Substitutions in an antibody Fv designed against DnaJ

The target was the molecular chaperone DnaJ from Opitutae, or a domain of it: MKKSEIFLPKVEAAPDNRLFRFSLGQALYEEGATAAAIPHLQQCAESRADWMLPRILLGKAYLQTGQAPKAKPILEAALALAIEQHHDDPAAELKDILDELS

The starting Fv, numbered sequentially along each of its heavy and light chains, was: VH: EVQLVESGGGLVQPGGSLRLSCAASGYTFSSKKLNWVRQAPGKGLEWVGWIKTRSGRTTYAADFKRRFTFSLDTSKSTAYLQMNSLRAEDTAVYYCAKFVFDLTTITYYLGVWGQGTLVTVSS VL: DIQLTQSPSSLSASVGDRVTITCSASQDIGRYINWYQQKPGKAPKVLIYFGKILFSGVPSRFSGSGSGTDFTLTISSLQPEDFATYYCQQYRGGSITFGQGTKVEIK

Computed backbone of the complex, before any changes:
Amino acid sequence: MKKSEIFLPKVEAAPDNRLFRFSLGQALYEEGATAAAIPHLQQCAESRADWMLPRILLGKAYLQTGQAPKAKPILEAALALAIEQHHDDPAAELKDILDELS
Amino acid sequence: EVQLVESGGGLVQPGGSLRLSCAASGYTFSSKKLNWVRQAPGKGLEWVGWIKTRSGRTTYAADFKRRFTFSLDTSKSTAYLQMNSLRAEDTAVYYCAKFVFDLTTITYYLGVWGQGTLVTVSS
Amino acid sequence: DIQLTQSPSSLSASVGDRVTITCSASQDIGRYINWYQQKPGKAPKVLIYFGKILFSGVPSRFSGSGSGTDFTLTISSLQPEDFATYYCQQYRGGSITFGQGTKVEIK
Repeated sequence: MKKSEIFLPKVEAAPDNRLFRFSLGQALYEEGATAAAIPHLQQCAESRADWMLPRILLGKAYLQTGQAPKAKPILEAALALAIEQHHDDPAAELKDILDELS
Repeated sequence: EVQLVESGGGLVQPGGSLRLSCAASGYTFSSKKLNWVRQAPGKGLEWVGWIKTRSGRTTYAADFKRRFTFSLDTSKSTAYLQMNSLRAEDTAVYYCAKFVFDLTTITYYLGVWGQGTLVTVSS
Repeated sequence: DIQLTQSPSSLSASVGDRVTITCSASQDIGRYINWYQQKPGKAPKVLIYFGKILFSGVPSRFSGSGSGTDFTLTISSLQPEDFATYYCQQYRGGSITFGQGTKVEIK
């Protein structure tokens, strides 16, 4: 059973639960349902300004669906959070991706 | 279209120094990571490090940090590998190789390789 | 950092054989693995990236699979031009690791 099939009913039953929403968005992204992941990851990013991981996945999802102009500001925000929160590996990856977009 | 050509290899004594060149042609020299990879005779591939061709930022594999230095001459589209305090185990073919970035998967792969230049460290 | 272990180190095979090469990572790397072919005296060239995507011009007899820590390169029917050494390679967190290589020799 796919992880997205596990989390979809949990999100339907508790639509404001951020952790269920993120789990669904992440599962869809990892399963290759990238366009379907976007609205869930977007809700997560909008719900908390300091939440790095949904921004990374949302930015990547925008890139993979051909929406680079939407991806760039979100990945920049994710990089700022990675630096502030001392996540060195994500910061290095985000710097590399952003360099490729410039 | 993109080509990489290594040069500067040769015979050198232990403790010596040698500078390798990697000349790039084509439009893509700027804003790419240029990797150095070596291969001892009959052995596997070993990553040495990379330099970003736009910024000059470098990353080295741990075994090479103190003895090897990367640099650029952007006017000649050329990267350099300065090797110091050479040892017999540094005998290898040295390749330069360019990362290619794939947007659809958000991945890098080494898509362009030079032919390599042989460094022999022997007395 | 992340270690890649290939198996086997070498193998002998005949034209037409199915060949399977494995690569194990010391930690979860998702599908962020690439495969390279190297013939004697030549530079390596990319066959597969992101676990399973064939590089342009690579014959469909090559396939890649796996995610997480365990990855496989398969040649479904070995051809004479496939006798070479194969390397897996990863890039996470700013450094590159290669597997030690698998030499495929004619039997």

All structures and outcomes here were computed predictions rather than measurements.

The first step was heavy Y108F, in CDR-H3, where the tyrosine lay against target E100 and hydrogen-bonded to it. The substitution was predicted to stabilize binding, and the variant became the incumbent, the best design so far and the base for further changes. The phenylalanine gave up the hydrogen bond but packed against target D96, I97 and E100, while light Y32 gained a hydrogen bond to target K60. Removing the hydroxyl probably let the ring settle more fully against the target helix.

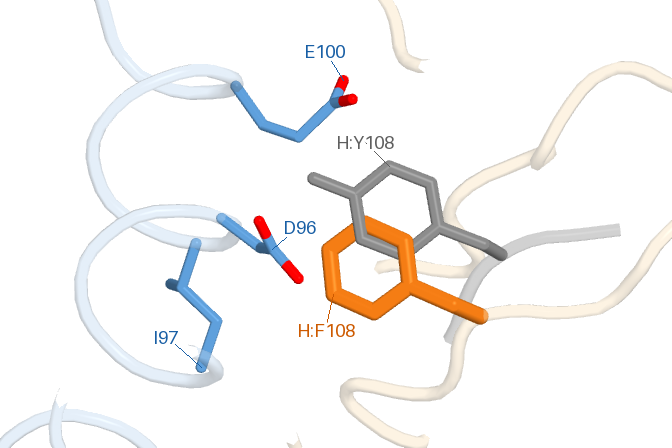
Heavy Y108F beside target D96, I97 and E100, with the old side chain in gray, the new one in orange and target residues in blue. The close-ups each come from a single predicted structure, whose polar contacts are dashed; some don't hold up in repeat predictions, and the text doesn't count them.

The second step, heavy T104L, changed a CDR-H3 residue whose backbone hydrogen-bonded to target Q64. Assessed against the target, the variant showed essentially no change in predicted affinity, and the incumbent stayed. Leucine made the same bond, which suggested that the main chain mattered more here than the side chain.

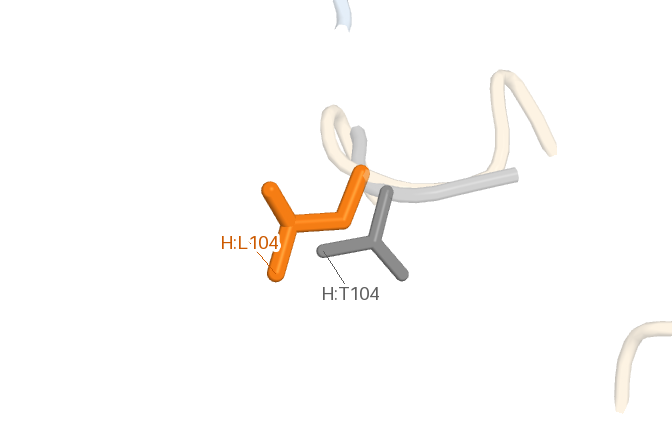
Heavy T104L, with no target residue near enough to be drawn.

The third step combined heavy F101Y and I106M with light Y32F and G93L. Heavy F101 had rested on target I97 and E100, and heavy I106 on target K60, L63, Q64 and I97. Light Y32 had bonded to target K60, while light G93 grazed target D89, A92 and E93. The prediction for binding was a large loss, and the set was discarded. The variant could not be placed reliably on the target, so no particular contact or substitution could be blamed.

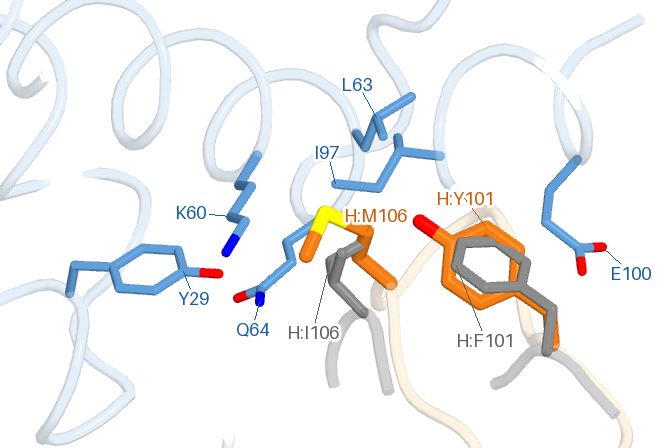
Heavy I106M and F101Y with target Y29, K60, L63, Q64, I97 and E100.

The fourth step was heavy L103T, at a CDR-H3 leucine that leaned on target L63. In this binder, the substitution did not appreciably alter modelled binding, and leucine was retained. Threonine only brushed target L63 and Q64, so close packing by a large hydrophobic side chain seemed dispensable here.

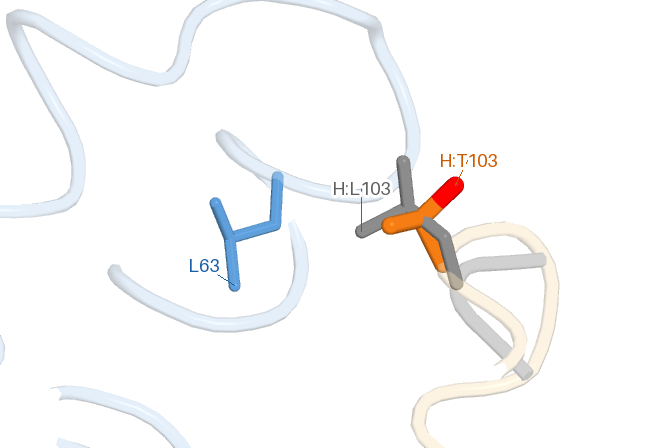
Heavy L103T next to target L63.

The fifth step, light R31S, replaced a CDR-L1 arginine in marginal contact with target E30. With this substitution, recognition of the target was expected to improve, and the variant became the incumbent. Serine made no lasting contact, but light R92 now packed against target E93. The benefit may have been indirect, with removal of a long, charged side chain letting the neighboring loop sit more favorably.

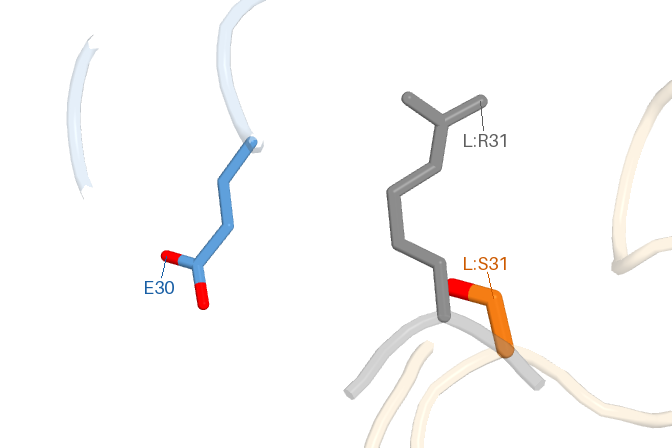
Light R31S with target E30.

The sixth step joined heavy F101W, L103I and T105S to light Y32F. In the incumbent, heavy F101 lay on target E100, heavy L103 skimmed target L63 and Q64, heavy T105 just reached target Q64, and light Y32 hydrogen-bonded to target K60. The computed verdict was strongly destabilizing for binding, and none of the substitutions was kept. No dependable model of the complex emerged. The bulky tryptophan or the missing tyrosine hydroxyl might have contributed, but the effects could not be separated.

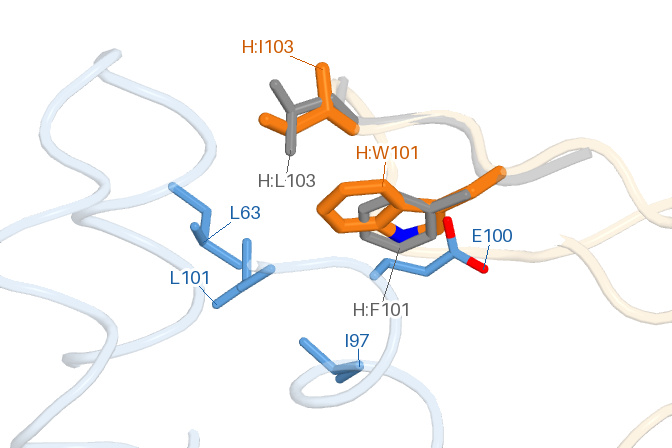
Heavy F101W and L103I among target L63, I97, E100 and L101.

The seventh step, heavy F101L, exchanged the ring lying on target E100 for a smaller, branched side chain. Evaluated against the target, the variant showed a loss in predicted affinity and was set aside. Leucine still packed against target E100, and heavy K33 gained packing on target D96, but light R92 lost both its packing and its salt bridge with target E93. The ring may therefore have helped to position the Fv as a whole.

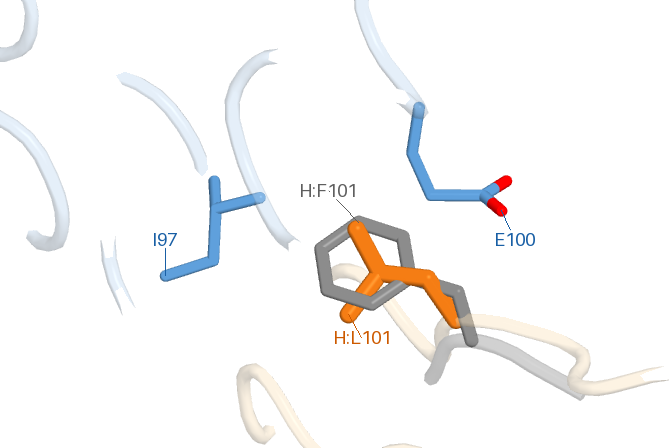
Heavy F101L beside target I97 and E100.

The eighth step, heavy F101Y, added a hydroxyl to the same ring against target E100. The modelled result for binding was a large loss, so phenylalanine remained. With no trustworthy bound arrangement to inspect, one could only infer that the site lacked room or a partner for the hydroxyl. This substitution alone might have accounted for the third step, although that did not clear its companions there.

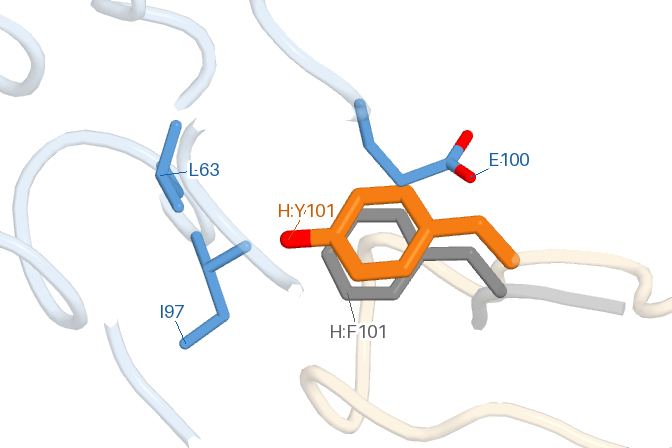
Heavy F101Y with target L63, I97 and E100.

The ninth step was heavy L103H, where the leucine now made only glancing contact with target L63 and Q64. In this binder, histidine reduced predicted binding and was not adopted. It touched the same residues just as lightly, and light R92 no longer sat near the like charge of target K60. Since that should have relieved repulsion, the contacts did not explain the loss.

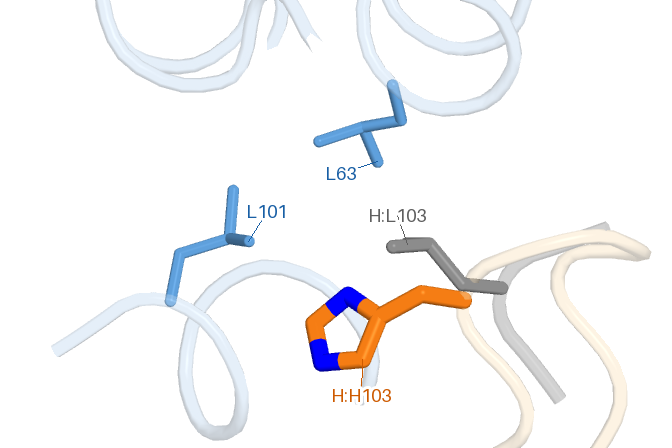
Heavy L103H near target L63 and L101.

The tenth step, light Y91R, replaced a CDR-L3 tyrosine that hydrogen-bonded to target D96. With arginine in place, recognition was expected to continue much as before, and the incumbent stood. The new residue formed a salt bridge with target D96, but heavy K52 lost its own bridge to that aspartate, and light R92 stopped packing against target E93. The new ion pair apparently displaced an existing one for no net benefit.

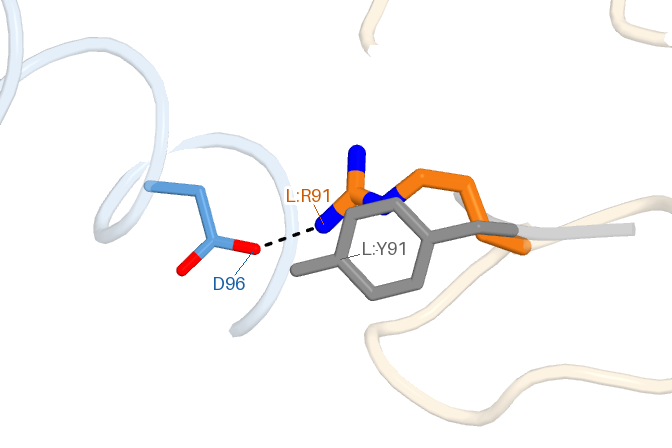
Light Y91R beside target D96.

The eleventh step, heavy L103N, put a small amide in place of the leucine that skimmed target L63 and Q64. It was predicted to destabilize binding severely and was rejected. Asparagine kept those faint contacts, while light R92 lost its packing on target E93 and its proximity to target K60. These shifts hardly explained so large an effect. Since threonine had been tolerated and histidine had not, the position may have preferred a side chain with some aliphatic surface, even a methyl group.

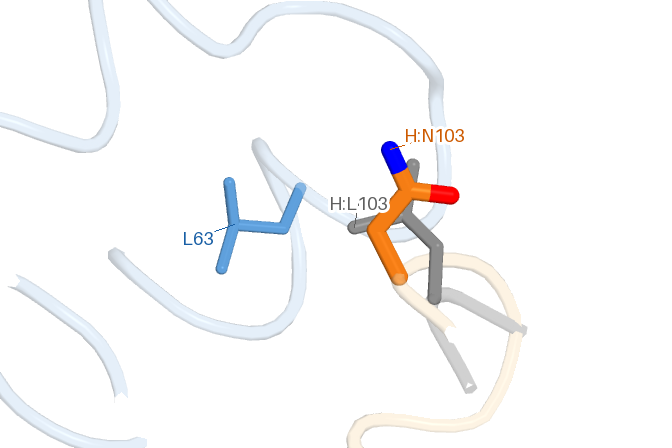
Heavy L103N next to target L63.

The twelfth step was heavy F108L, at the ring that spanned target D96, I97 and E100. Set against the target, the variant showed a large loss in computed affinity, and phenylalanine was kept. Leucine reached only target E100. Heavy K33 and K52 both lost their salt bridges to target D96, the former bridging to target D99 and E100 and the latter bonding to the backbone of target D99. Heavy K32 also ceased packing against target E100. The broad ring had probably held the helix in register with these lysines.

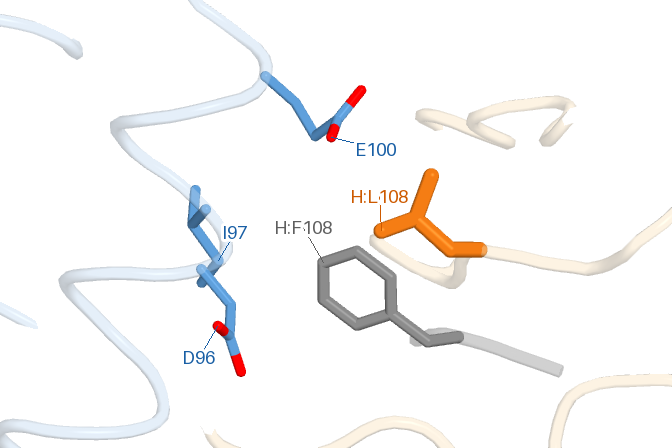
Heavy F108L with target D96, I97 and E100.

The thirteenth step combined light Y32E, Y91D, R92G and G93R. Light Y32 and Y91 had hydrogen-bonded to target K60 and D96, respectively. Light R92 had packed and paired with target E93 while lying near target K60, and light G93 had grazed target A92, E93 and D96. The binding prediction was a large loss, and the incumbent was unchanged. Light E32 sat near the like charge of target E93, light D91 and G92 held no persistent contact, and light R93 scarcely reached target D89. Adding carboxylates opposite an acidic helix was plausibly unfavorable, though no single cause was isolated.

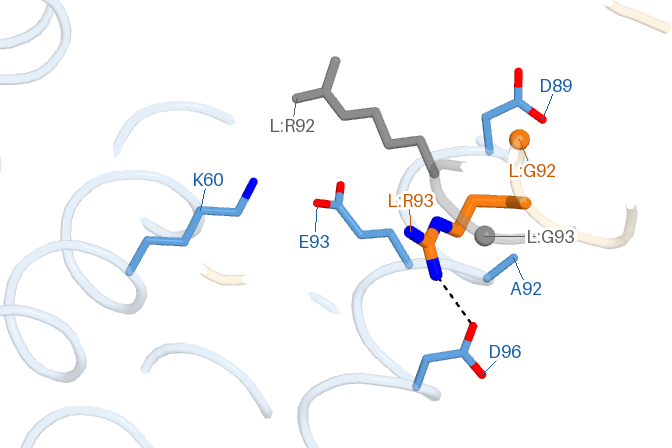
Light G93R and R92G with target K60, D89, A92, E93 and D96.

The fourteenth step, light R92Y, changed only the arginine that packed and formed a salt bridge with target E93, close to target K60. In this binder, the substitution weakened modelled binding and was dropped. Tyrosine lay against target D89 instead. The interaction with the glutamate seemed to be worth more than the new packing and the relief from the nearby lysine together.

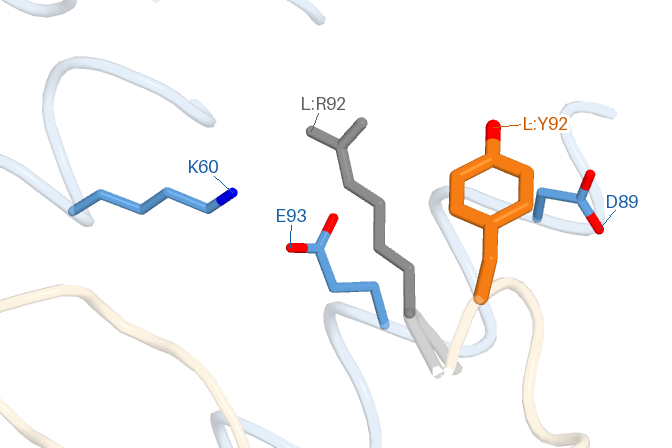
Light R92Y among target K60, D89 and E93.

The fifteenth step brought together heavy K52F, R54K and I106V and light Y32K. In CDR-H2, heavy K52 had formed salt bridges with target D96 and D99, and heavy R54 had brushed target S102. Heavy I106 had nestled among target K60, L63, Q64 and I97, and light Y32 had hydrogen-bonded to target K60. With these substitutions, recognition was expected to improve, and all four passed into the new incumbent.

Heavy F52 packed against target D99, heavy K54 hydrogen-bonded to target S102, and heavy V106 kept the partners of the isoleucine. Light K32 formed a salt bridge with target E93 despite lying near target K60, which light R92 no longer approached. Heavy K33 traded its salt bridge to target D96 for a bond to that residue's backbone and packing on target D96 and D99, while heavy K32 lost its packing on target E100. A better overall fit along the acidic helix was a reasonable inference, but the credit belonged to the set.

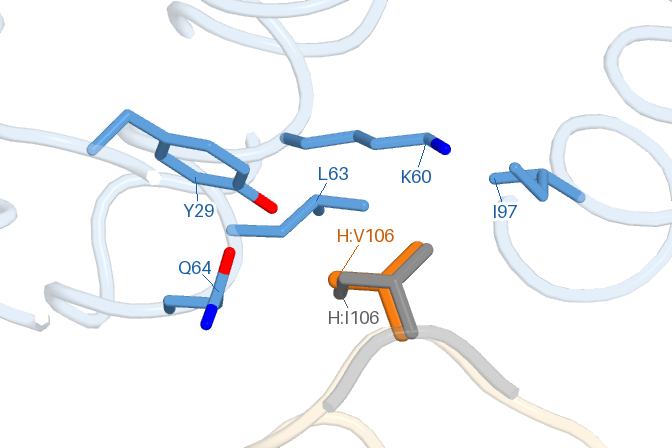
Heavy I106V with target Y29, K60, L63, Q64 and I97.

The sixteenth step, light G51A, added a methyl group at a CDR-L2 position with no sustained target contact. The computed verdict was neutral for binding, and glycine stayed. Alanine did not engage the target either, which probably explained the indifference.

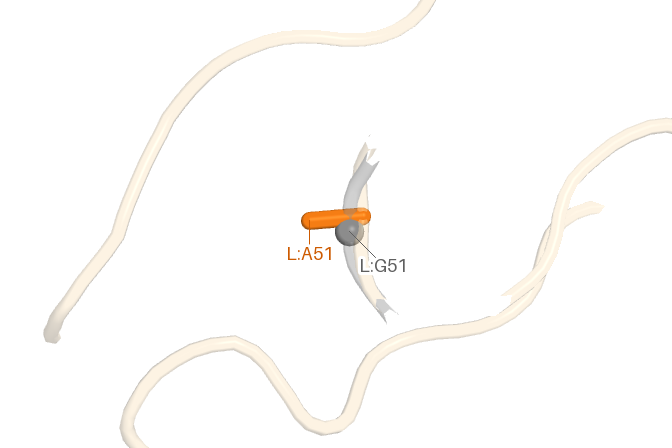
Light G51A, with no target residue close enough to appear.

The seventeenth step was heavy Y109F, at a CDR-H3 tyrosine that had no regular partner on the target. The variant showed about the same predicted affinity, and the incumbent was retained. Phenylalanine likewise found no partner. Unlike the same substitution at heavy position 108, this one apparently had no target surface to exploit.

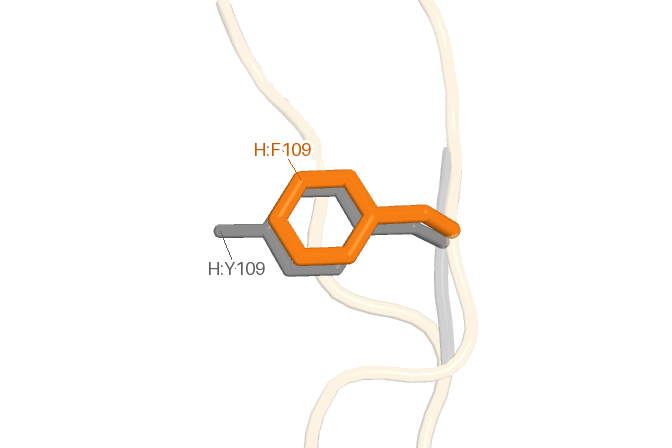
Heavy Y109F, with no target residue within drawing distance.

The best design overall was the incumbent from the fifteenth step, carrying heavy K52F, R54K, I106V and Y108F with light R31S and Y32K. Its interface was modelled with confidence, and it was predicted to bind far better than the starting Fv.

Its sequence was: VH: EVQLVESGGGLVQPGGSLRLSCAASGYTFSSKKLNWVRQAPGKGLEWVGWIFTKSGRTTYAADFKRRFTFSLDTSKSTAYLQMNSLRAEDTAVYYCAKFVFDLTTVTFYLGVWGQGTLVTVSS VL: DIQLTQSPSSLSASVGDRVTITCSASQDIGSKINWYQQKPGKAPKVLIYFGKILFSGVPSRFSGSGSGTDFTLTISSLQPEDFATYYCQQYRGGSITFGQGTKVEIK

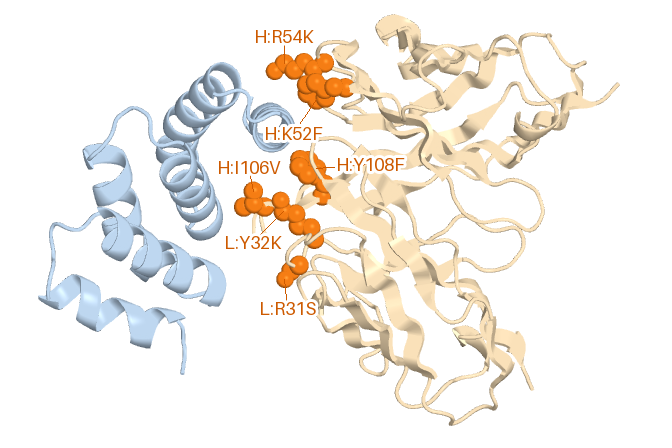
The whole final complex, with the target in pale blue, the binder in pale orange and the side chains that differ from the start as orange spheres.

Against this target, the predictions favored a hydrophobic CDR-H3 laid across the helical surface around target L63, I97 and E100. Phenylalanine was preferred to both leucine and tyrosine at heavy positions 101 and 108. Valine or isoleucine at heavy 106 fitted among target K60, L63, Q64 and I97, leucine or threonine suited heavy 103, and heavy 104 engaged target Q64 through its backbone.

Around that center, the predictions favored basic side chains facing the target's acidic ones. In the best design, heavy K33 paired with target D99 and E100, heavy R57 with target D96 and D99, light K32 with target E93, and light R92 with target D89. Aromatic residues accompanied them, with heavy W50 and light Y91 on target D96 and heavy F52 on target D99. Positive charge seemed useful mainly where it had a firm partner, and serine was preferred to the loosely engaged arginine at light 31. The changes to avoid, by these predictions, were removing or hydroxylating either central ring, placing histidine or asparagine at heavy 103, giving up the arginine at light 92 and, less certainly, adding acidic residues to the light-chain loops.